# Recognizing the helical surface of a prophage primase with a nanobody

A surface that mixes hydrocarbon with charge sets a binder two tasks: nonpolar groups must be covered closely enough to exclude water, while any charges shielded in the process need new partners. The helical site on this putative prophage primase from Enterobacterales posed that problem, with leucine, isoleucine and valine lying among arginine, lysine and glutamate. Everything said here about structures and binding comes from computational prediction, not measurement.

Target sequence: MLSVPFVDTEFFNGYEDGDAHARAIKRESKRYCGAVGRAWILWLSENQERAIETVICKEKAWLDSLPEEASAQVKRVAVRFALLDAAGELATHITGWSKEDCHTAIKQSFDDWLEDFGIGNREKYQVVTRARDFIQKYGLSRFQPYTYGKLNGNIDTANAMRINNLAGYLVHNRRSDGQVEYHIIPSVFEEEILQGLQKKSGFEALEEAGMLIKMEKDRFISKTISVNGTQGRFVVLIFKDED

Starting nanobody: QVQLQESGGGLVQAGGSLRLSCAASGSLIILYDVGWYRQAPGKEREFVAGITRSGSTNYADSVKGRFTISRDNAKNTVYLQMNSLKPEDTAVYYCAVGLLVDDTEELRRGSDMDYWGQGTQVTVSS

Predicted structure:
């Protein structure tokens, strides 16, 4: 299998959930030599119409083979594998491999990527569901009310509530849209919402779902409100219904 | 790896013309959807013109009728002919290529383009 000049490993670097995909690309890249690469580029320059016809044909076939519900990201990856498939078909006279063998290997690599991508999506769905359920179950019972913008630190002390198993602070009047914010203690978030799932993936899923509020662009856990005169770091969520 | 080199920018009087070039190396330009984008200081990048692998062209409303995108496959180059230039056309112009699924929407958005040039400055004086 060749790493062809019009498809290189950097072309696929944006697919963070594609470990099998990344391994396949690296294997293909290691199999090429410079002399083969130059011959391929020259041949391609002299055969441009056949090349683009093959690419378009492969793209249609690859996209048509996907389920109708395939996401935009799945389709974008499929188009890139289709380009590699087209390159394999066009380069048979240089590589000595049949186009059928090239197609089979490339299809297997895509199917491996798709399986891993599906697993990652289920974990992201779990984190979002757990966060939503946590807020629905505990949002009133385990969160101390906090009114943003009051002079004295903004904890309601008129009829102070005793919160068992404090999860964080229910923050009012910080958002222009009127939604309250749940400023969750990081250890509670890690233990009760993530429950062993990867932190980065969990935060990214919440951010993609529009539930995560970040005050610092390079941190998932934000300096937010002051409690007893000290600004704390919290995981800040807003509630979003399922879409 | 595809590398893109823009050229043809510069200073021009209002009403004048420039032709921008985007020369590709490391692959064939015809294998990609190609877009021109521009960014003025303090503004968001905006779509200018694009040409798909099938040859369909698309233009932003602000440049339609004044700008023409074309492709020369023998030179592995895409051009943007800019006529009747206005001061509001002043920006850094970027060439980008990608493999797009929904050609029209993705081309106009530009966020899914795979390779970008370094940009060329176009300045239109009044």
């Amino acid at each position: 299998m060749l790493s062809v000049p019009f498809v290189d490993t950097e072309f696929f670097n944006g697919y963070e959930d594609g470990d099998a995909h990344a391994r396949a690309i690296k294997r293909e890249s290691k199999r090429y030599c410079g002399a083969v690469g130059r011959a391929w580029i020259l041949w391609l320059s002299e055969n441009q119409e056949r090349a683009i016809e093959t690419v378009i044909c492969k793209e249609k076939a690859w996209l048509d083979s996907l389920p109708e519900e395939a996401s935009a990201q799945v389709k974008r990856v499929a188009v890139r594998f289709a380009l590699l498939d087209a390159a394999g078909e066009l380069a048979t006279h240089i590589t000595g491999w049949s186009k059928e063998d090239c197609h089979t290997a490339i299809k297997q690599s895509f199917d491996d990527w798709l399986e891993d991508f599906g697993i990652g999506n289920r974990e992201k769905y779990q984190v979002v569901t757990r966060a939503r359920d946590f807020i629905q179950k505990y949002g009133l019972s385990r969160f101390q009310p906090y009114t943003y913008g009051k002079l004295n630190g903004n904890i309601d002390t008129a009829n102070a509530m005793r919160i068992n198993n404090l999860a964080g602070y229910l923050v009012h009047n910080r958002r222009s849209d009127g939604q309250v914010e749940y400023h969750i203690i990081p250890s509670v978030f890690e233990e009760e919402i993530l429950q062993g799932l990867q932190k980065k993936s969990g935060f990214e899923a919440l951010e993609e779902a529009g539930m995560l509020i970040k005050m610092e662009k390079d941190r998932f856990i934000s300096k937010t409100i002051s409690v007893n005169g000290t600004q704390g770091r919290f995981v800040v969520l807003i509630f979003k219904d399922e879409d | 790896q595809v590398q893109l080199q823009e050229s043809g920018g510069g200073l021009v009087q209002a009403g004048g013309s420039l032709r921008l070039s985007c020369a590709a190396s490391g692959s064939l330009i015809i294998l990609y959807d190609v877009g021109w984008y521009r960014q003025a200081p303090g503004k968001e990048r905006e779509f200018v013109a694009g040409i798909t692998r099938s040859g369909s062209t698309n233009y932003a409303d602000s440049v339609k009728g004044r700008f023409t995108i074309s492709r020369d496959n023998a030179k592995n180059t895409v051009y943007l002919q800019m006529n009747s230039l206005k001061p509001e056309d002043t920006a850094v112009y970027y060439c980008a290529v990608g493999l797009l699924v929904d050609d029209t929407e993705e081309l106009r958005r530009g966020s899914d383009m795979d390779y970008w040039g370094q940009g060329t400055q176009v300045t239109v004086s009044s």

Residues are numbered sequentially along each chain, not by an antibody convention. Of the nanobody's three binding loops, CDR1 lay against the target's Leu44 to Ile52 stretch, CDR2 reached Ile52 and Glu59, and CDR3 covered the region from Lys75 to Leu83. Each variant carried one substitution and was compared with the working design, the best found up to that point.

## The CDR2 margin

Thr52Tyr, in the nanobody's CDR2, was predicted to strengthen binding, and the variant became the working design. Neither threonine nor tyrosine kept a steady contact with the target, so the contacts did not explain the gain. The ring may have influenced the loop that presents the neighboring Arg53 to the target's Glu59, but that is conjecture.

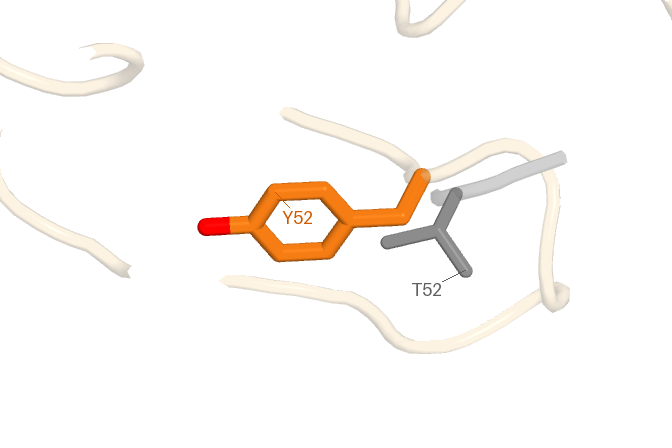
Thr52Tyr, with the old side chain gray and the new one orange; target residues, blue in these close-ups, are too distant to appear here. Here and below, any dashes link polar atoms that lie close in one sampled model; the text follows the consensus of the predictions, so the two can differ.

## CDR3 and the surface around the target's Arg76 and Arg80

Val101Ile brought a predicted gain and was carried forward. The nanobody's valine had rested against the target's Lys75, Arg76 and Val79; isoleucine kept these partners and also reached Ala72. Lysine and arginine have hydrocarbon stems beneath their charged tips, so this patch offered more nonpolar surface than its sequence suggested. A slightly larger aliphatic group probably covered it better.

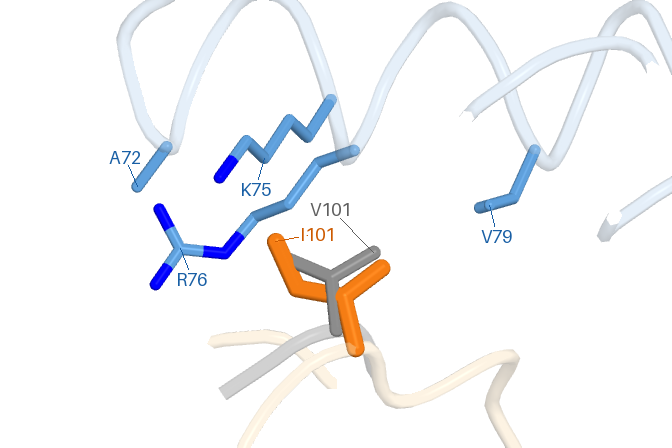
Val101Ile beside the target's Ala72, Lys75, Arg76 and Val79.

With Thr104Pro, the nanobody was predicted to bind more weakly, and threonine was retained. Neither residue touched the target consistently. Proline restricts the backbone and lacks an amide hydrogen, so it may have disturbed the shape of CDR3, although no direct contact accounted for the loss.

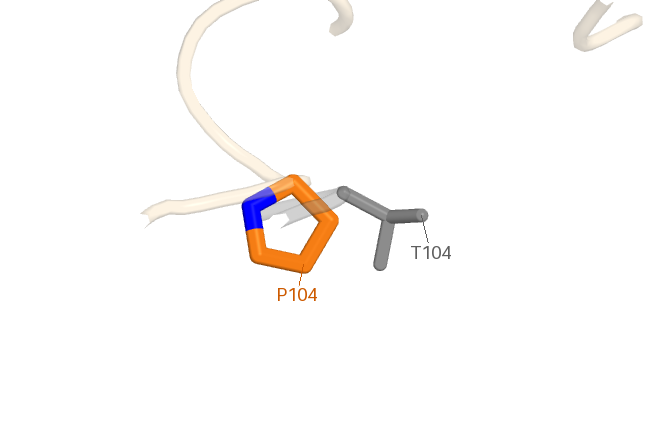
Thr104Pro, with no target residue near enough to be drawn.

Leu99Asn was predicted to be very harmful. The nanobody's leucine had nestled against the target's Val79, Arg80 and Leu83, with a backbone hydrogen bond to Arg80, whereas the asparagine variant could not be placed reliably on the target. Asparagine resembles leucine in outline but ends in a polar amide. The likely problem was the cost of stripping water from that amide in a largely nonpolar setting, and leucine stayed.

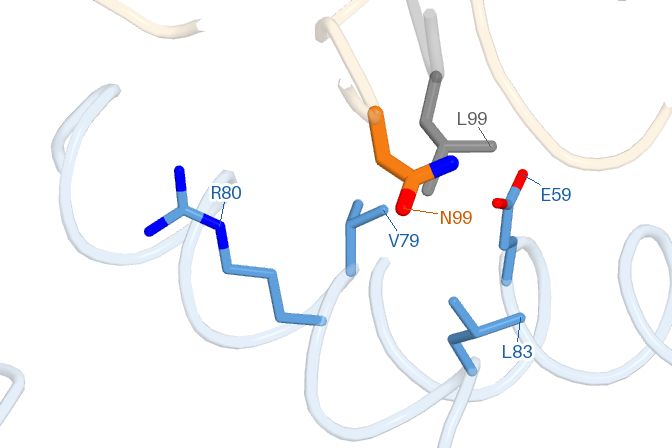
Leu99Asn with the target's Glu59, Val79, Arg80 and Leu83.

Ile101Leu left predicted binding essentially unchanged, so the working design kept isoleucine. Leucine still lay against the target's Lys75 and Arg76 but gave up Ala72 and Val79. Since this cost little, the earlier advantage over valine probably owed more to aliphatic bulk than to the Ala72 contact in particular.

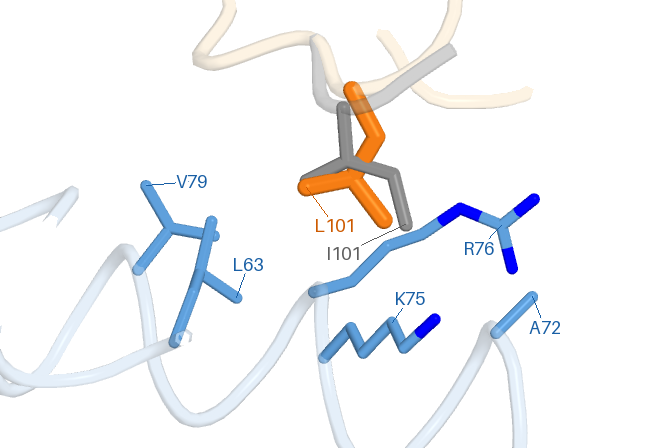
Ile101Leu among the target's Leu63, Ala72, Lys75, Arg76 and Val79.

A large predicted loss followed Ile101Glu, which was discarded. Isoleucine's fit against the target's Ala72, Lys75, Arg76 and Val79 gave way to an uncertain binding arrangement. A carboxylate might seem a natural partner for lysine and arginine, but this position apparently faced their stems and the adjoining hydrocarbon, where a charge would be poorly accommodated.

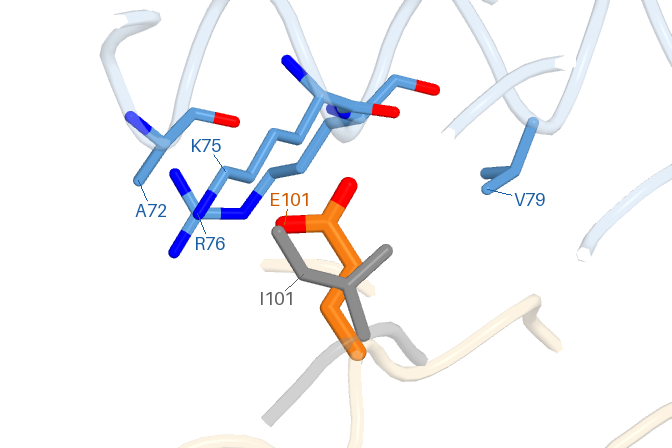
Ile101Glu overlaid on the working design's pose, with the target's Ala72, Lys75, Arg76 and Val79.

Asp114Trp was predicted to weaken binding greatly and was not adopted. The nanobody's aspartate had touched the target's Phe11 and formed a salt bridge with Arg80. Tryptophan could lie against Arg80 but could not balance its charge, and the nanobody shifted position. Its Leu99 lost both packing and a backbone hydrogen bond with Arg80, and its Asp112 lost a backbone hydrogen bond to the same residue. The original charge pair thus seemed to help hold the surrounding loop in register.

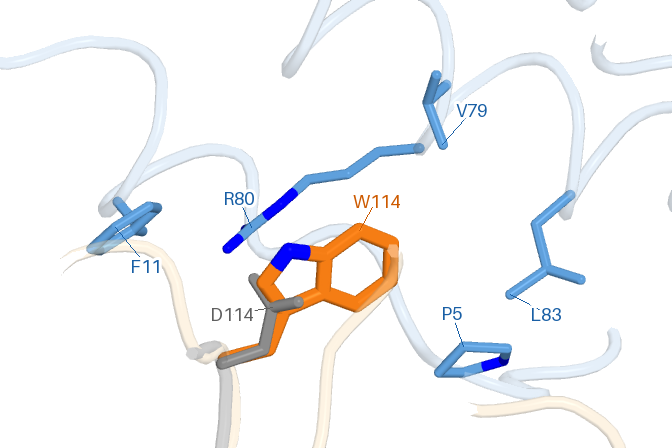
Asp114Trp with the target's Pro5, Phe11, Val79, Arg80 and Leu83.

The Asp114Arg variant was predicted to bind far more weakly, and no dependable model of its complex emerged. The substitution removed the acidic partner of the target's Arg80 and introduced a like charge, presumably adding repulsion. Together with the tryptophan result, this pointed to a need for a small, negatively charged side chain, and aspartate remained.

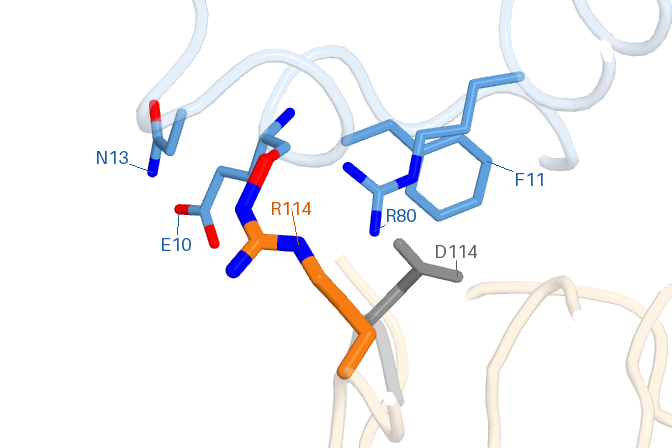
Asp114Arg with the target's Glu10, Phe11, Asn13 and Arg80.

Ile101Phe produced a large predicted loss and was set aside. Where isoleucine had fitted against the target's Ala72, Lys75, Arg76 and Val79, phenylalanine yielded no convincing bound arrangement. Nonpolar character alone was evidently insufficient. The position accepted valine and favored isoleucine or leucine, but a broad, rigid ring was probably the wrong size or shape.

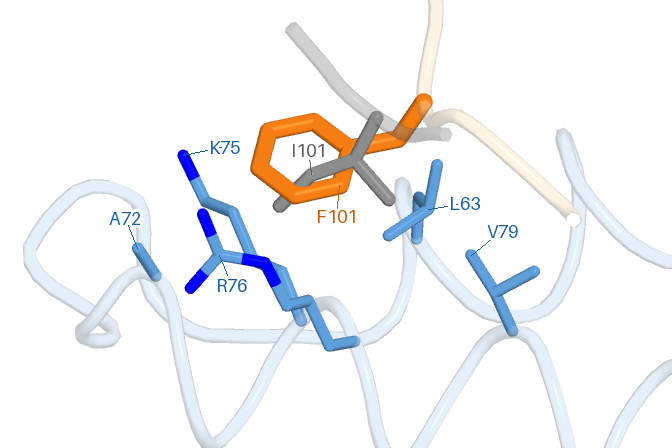
Ile101Phe among the target's Leu63, Ala72, Lys75, Arg76 and Val79.

## CDR1 and the surface around the target's Leu44 and Gln48

Tyr32Ala was predicted to be severely harmful, and tyrosine was kept. In the starting model, this nanobody residue had met the target's Phe6 and Phe11, but in the working design it only grazed Leu83. So slight a contact did not explain why the alanine variant lacked a credible placement. The ring may have supported the nanobody's own loops, a role that target contacts would not reveal.

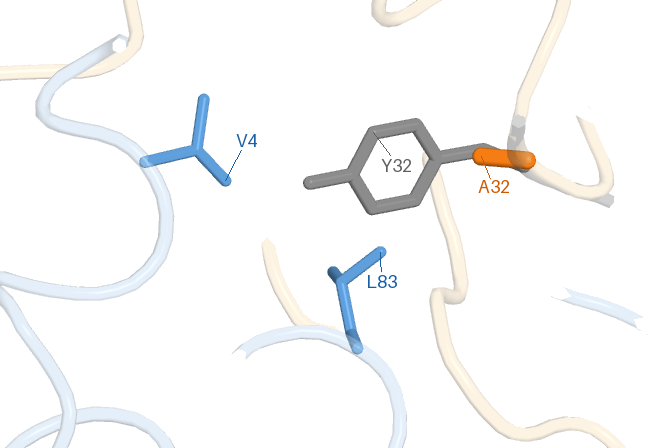
Tyr32Ala superimposed on the working design's pose, with the target's Val4 and Leu83.

Leu28Arg was predicted to weaken binding sharply and was rejected. The nanobody's leucine had sat against the target's Leu44 and Gln48; with arginine, the bound position became uncertain. Neither target residue offers a negative charge, so a long, cationic side chain was probably a poor replacement for a compact hydrocarbon.

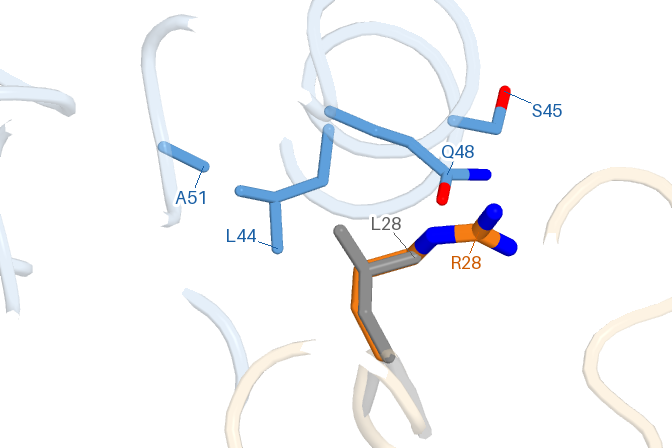
Leu28Arg laid onto the working design's pose, with the target's Leu44, Ser45, Gln48 and Ala51.

The Leu28Ile variant was predicted to bind more tightly and became the working design. Both isomers contacted the target's Leu44 and Gln48, so no new partner explained the improvement. Isoleucine branches closer to the backbone, which may have refined the fit or steadied CDR1.

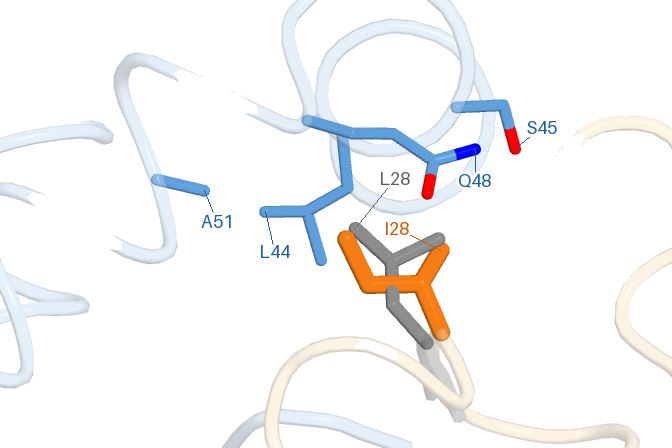
Leu28Ile beside the target's Leu44, Ser45, Gln48 and Ala51.

Ser27Leu led to a large predicted loss, and serine stayed. The serine had only brushed the target's Ile41, and leucine found no steady partner. Elsewhere, the nanobody's Ile28 lost contact with the target's Gln48, and its Asp112 lost the backbone hydrogen bond to Arg80. The added bulk seemed to unsettle interactions as far away as CDR3 while supplying none of its own.

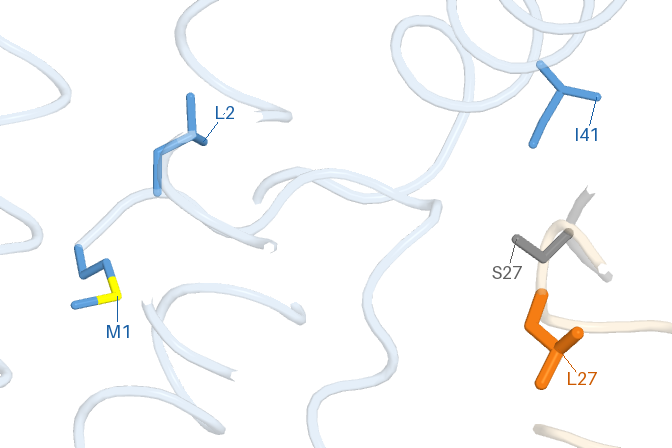
Ser27Leu with the target's Met1, Leu2 and Ile41.

For Ile28Tyr, the prediction was much weaker binding, so isoleucine was retained. Its contacts with the target's Leu44 and Gln48 had no trustworthy counterpart in the tyrosine model. As with arginine, a longer side chain with a polar end appeared ill-suited to a spot that accepted leucine and favored isoleucine.

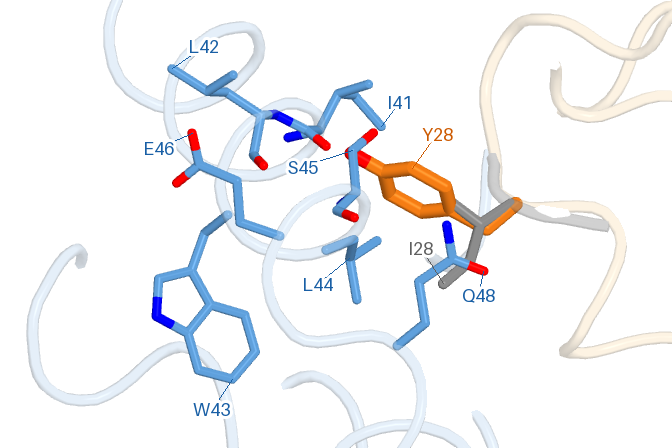
Ile28Tyr overlaid on the working design's pose, with target residues including Ile41, Leu44, Ser45 and Gln48.

## The assembled interface

The best design combined Leu28Ile, Thr52Tyr and Val101Ile. It was predicted to bind far more tightly than the starting nanobody, although confidence in its modelled interface was only moderate.

Final nanobody: QVQLQESGGGLVQAGGSLRLSCAASGSIIILYDVGWYRQAPGKEREFVAGIYRSGSTNYADSVKGRFTISRDNAKNTVYLQMNSLKPEDTAVYYCAVGLLIDDTEELRRGSDMDYWGQGTQVTVSS

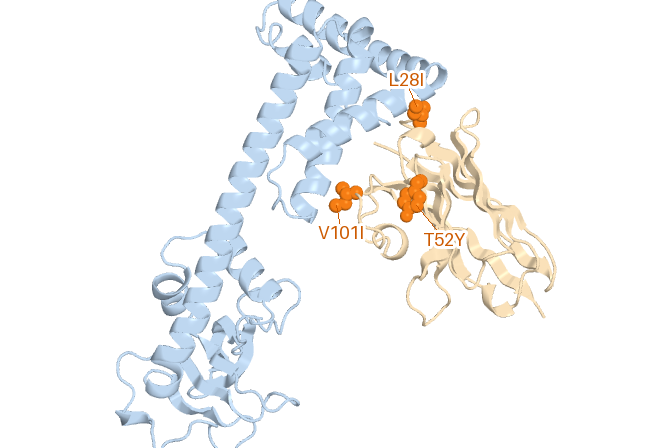
The final complex, with the target pale blue, the nanobody pale orange and side chains that differ from the start as orange spheres.

The predictions favored medium-sized aliphatic side chains at the nanobody's main packing positions: isoleucine at 28 against the target's Leu44 and Gln48, leucine at 99 against Val79, Arg80 and Leu83, and isoleucine or leucine at 101 along Lys75 and Arg76. They also favored aspartate at 114 to pair with the target's Arg80.

Other modelled contacts went untested by substitution. The nanobody's Ile30 and Leu31 covered the target's Ile52, its Arg53 paired with Glu59, and its Asp103, Glu106 and Asp112 formed salt bridges with Arg76. Where direct contact was slight or absent, the predictions preferred serine at nanobody position 27, tyrosine at 32 and 52, and threonine at 104.

The predictions argued against charges or aromatic rings at 28 and 101, a polar amide at 99, loss of the acid at 114, added bulk at 27, removal of the ring at 32, and proline at 104.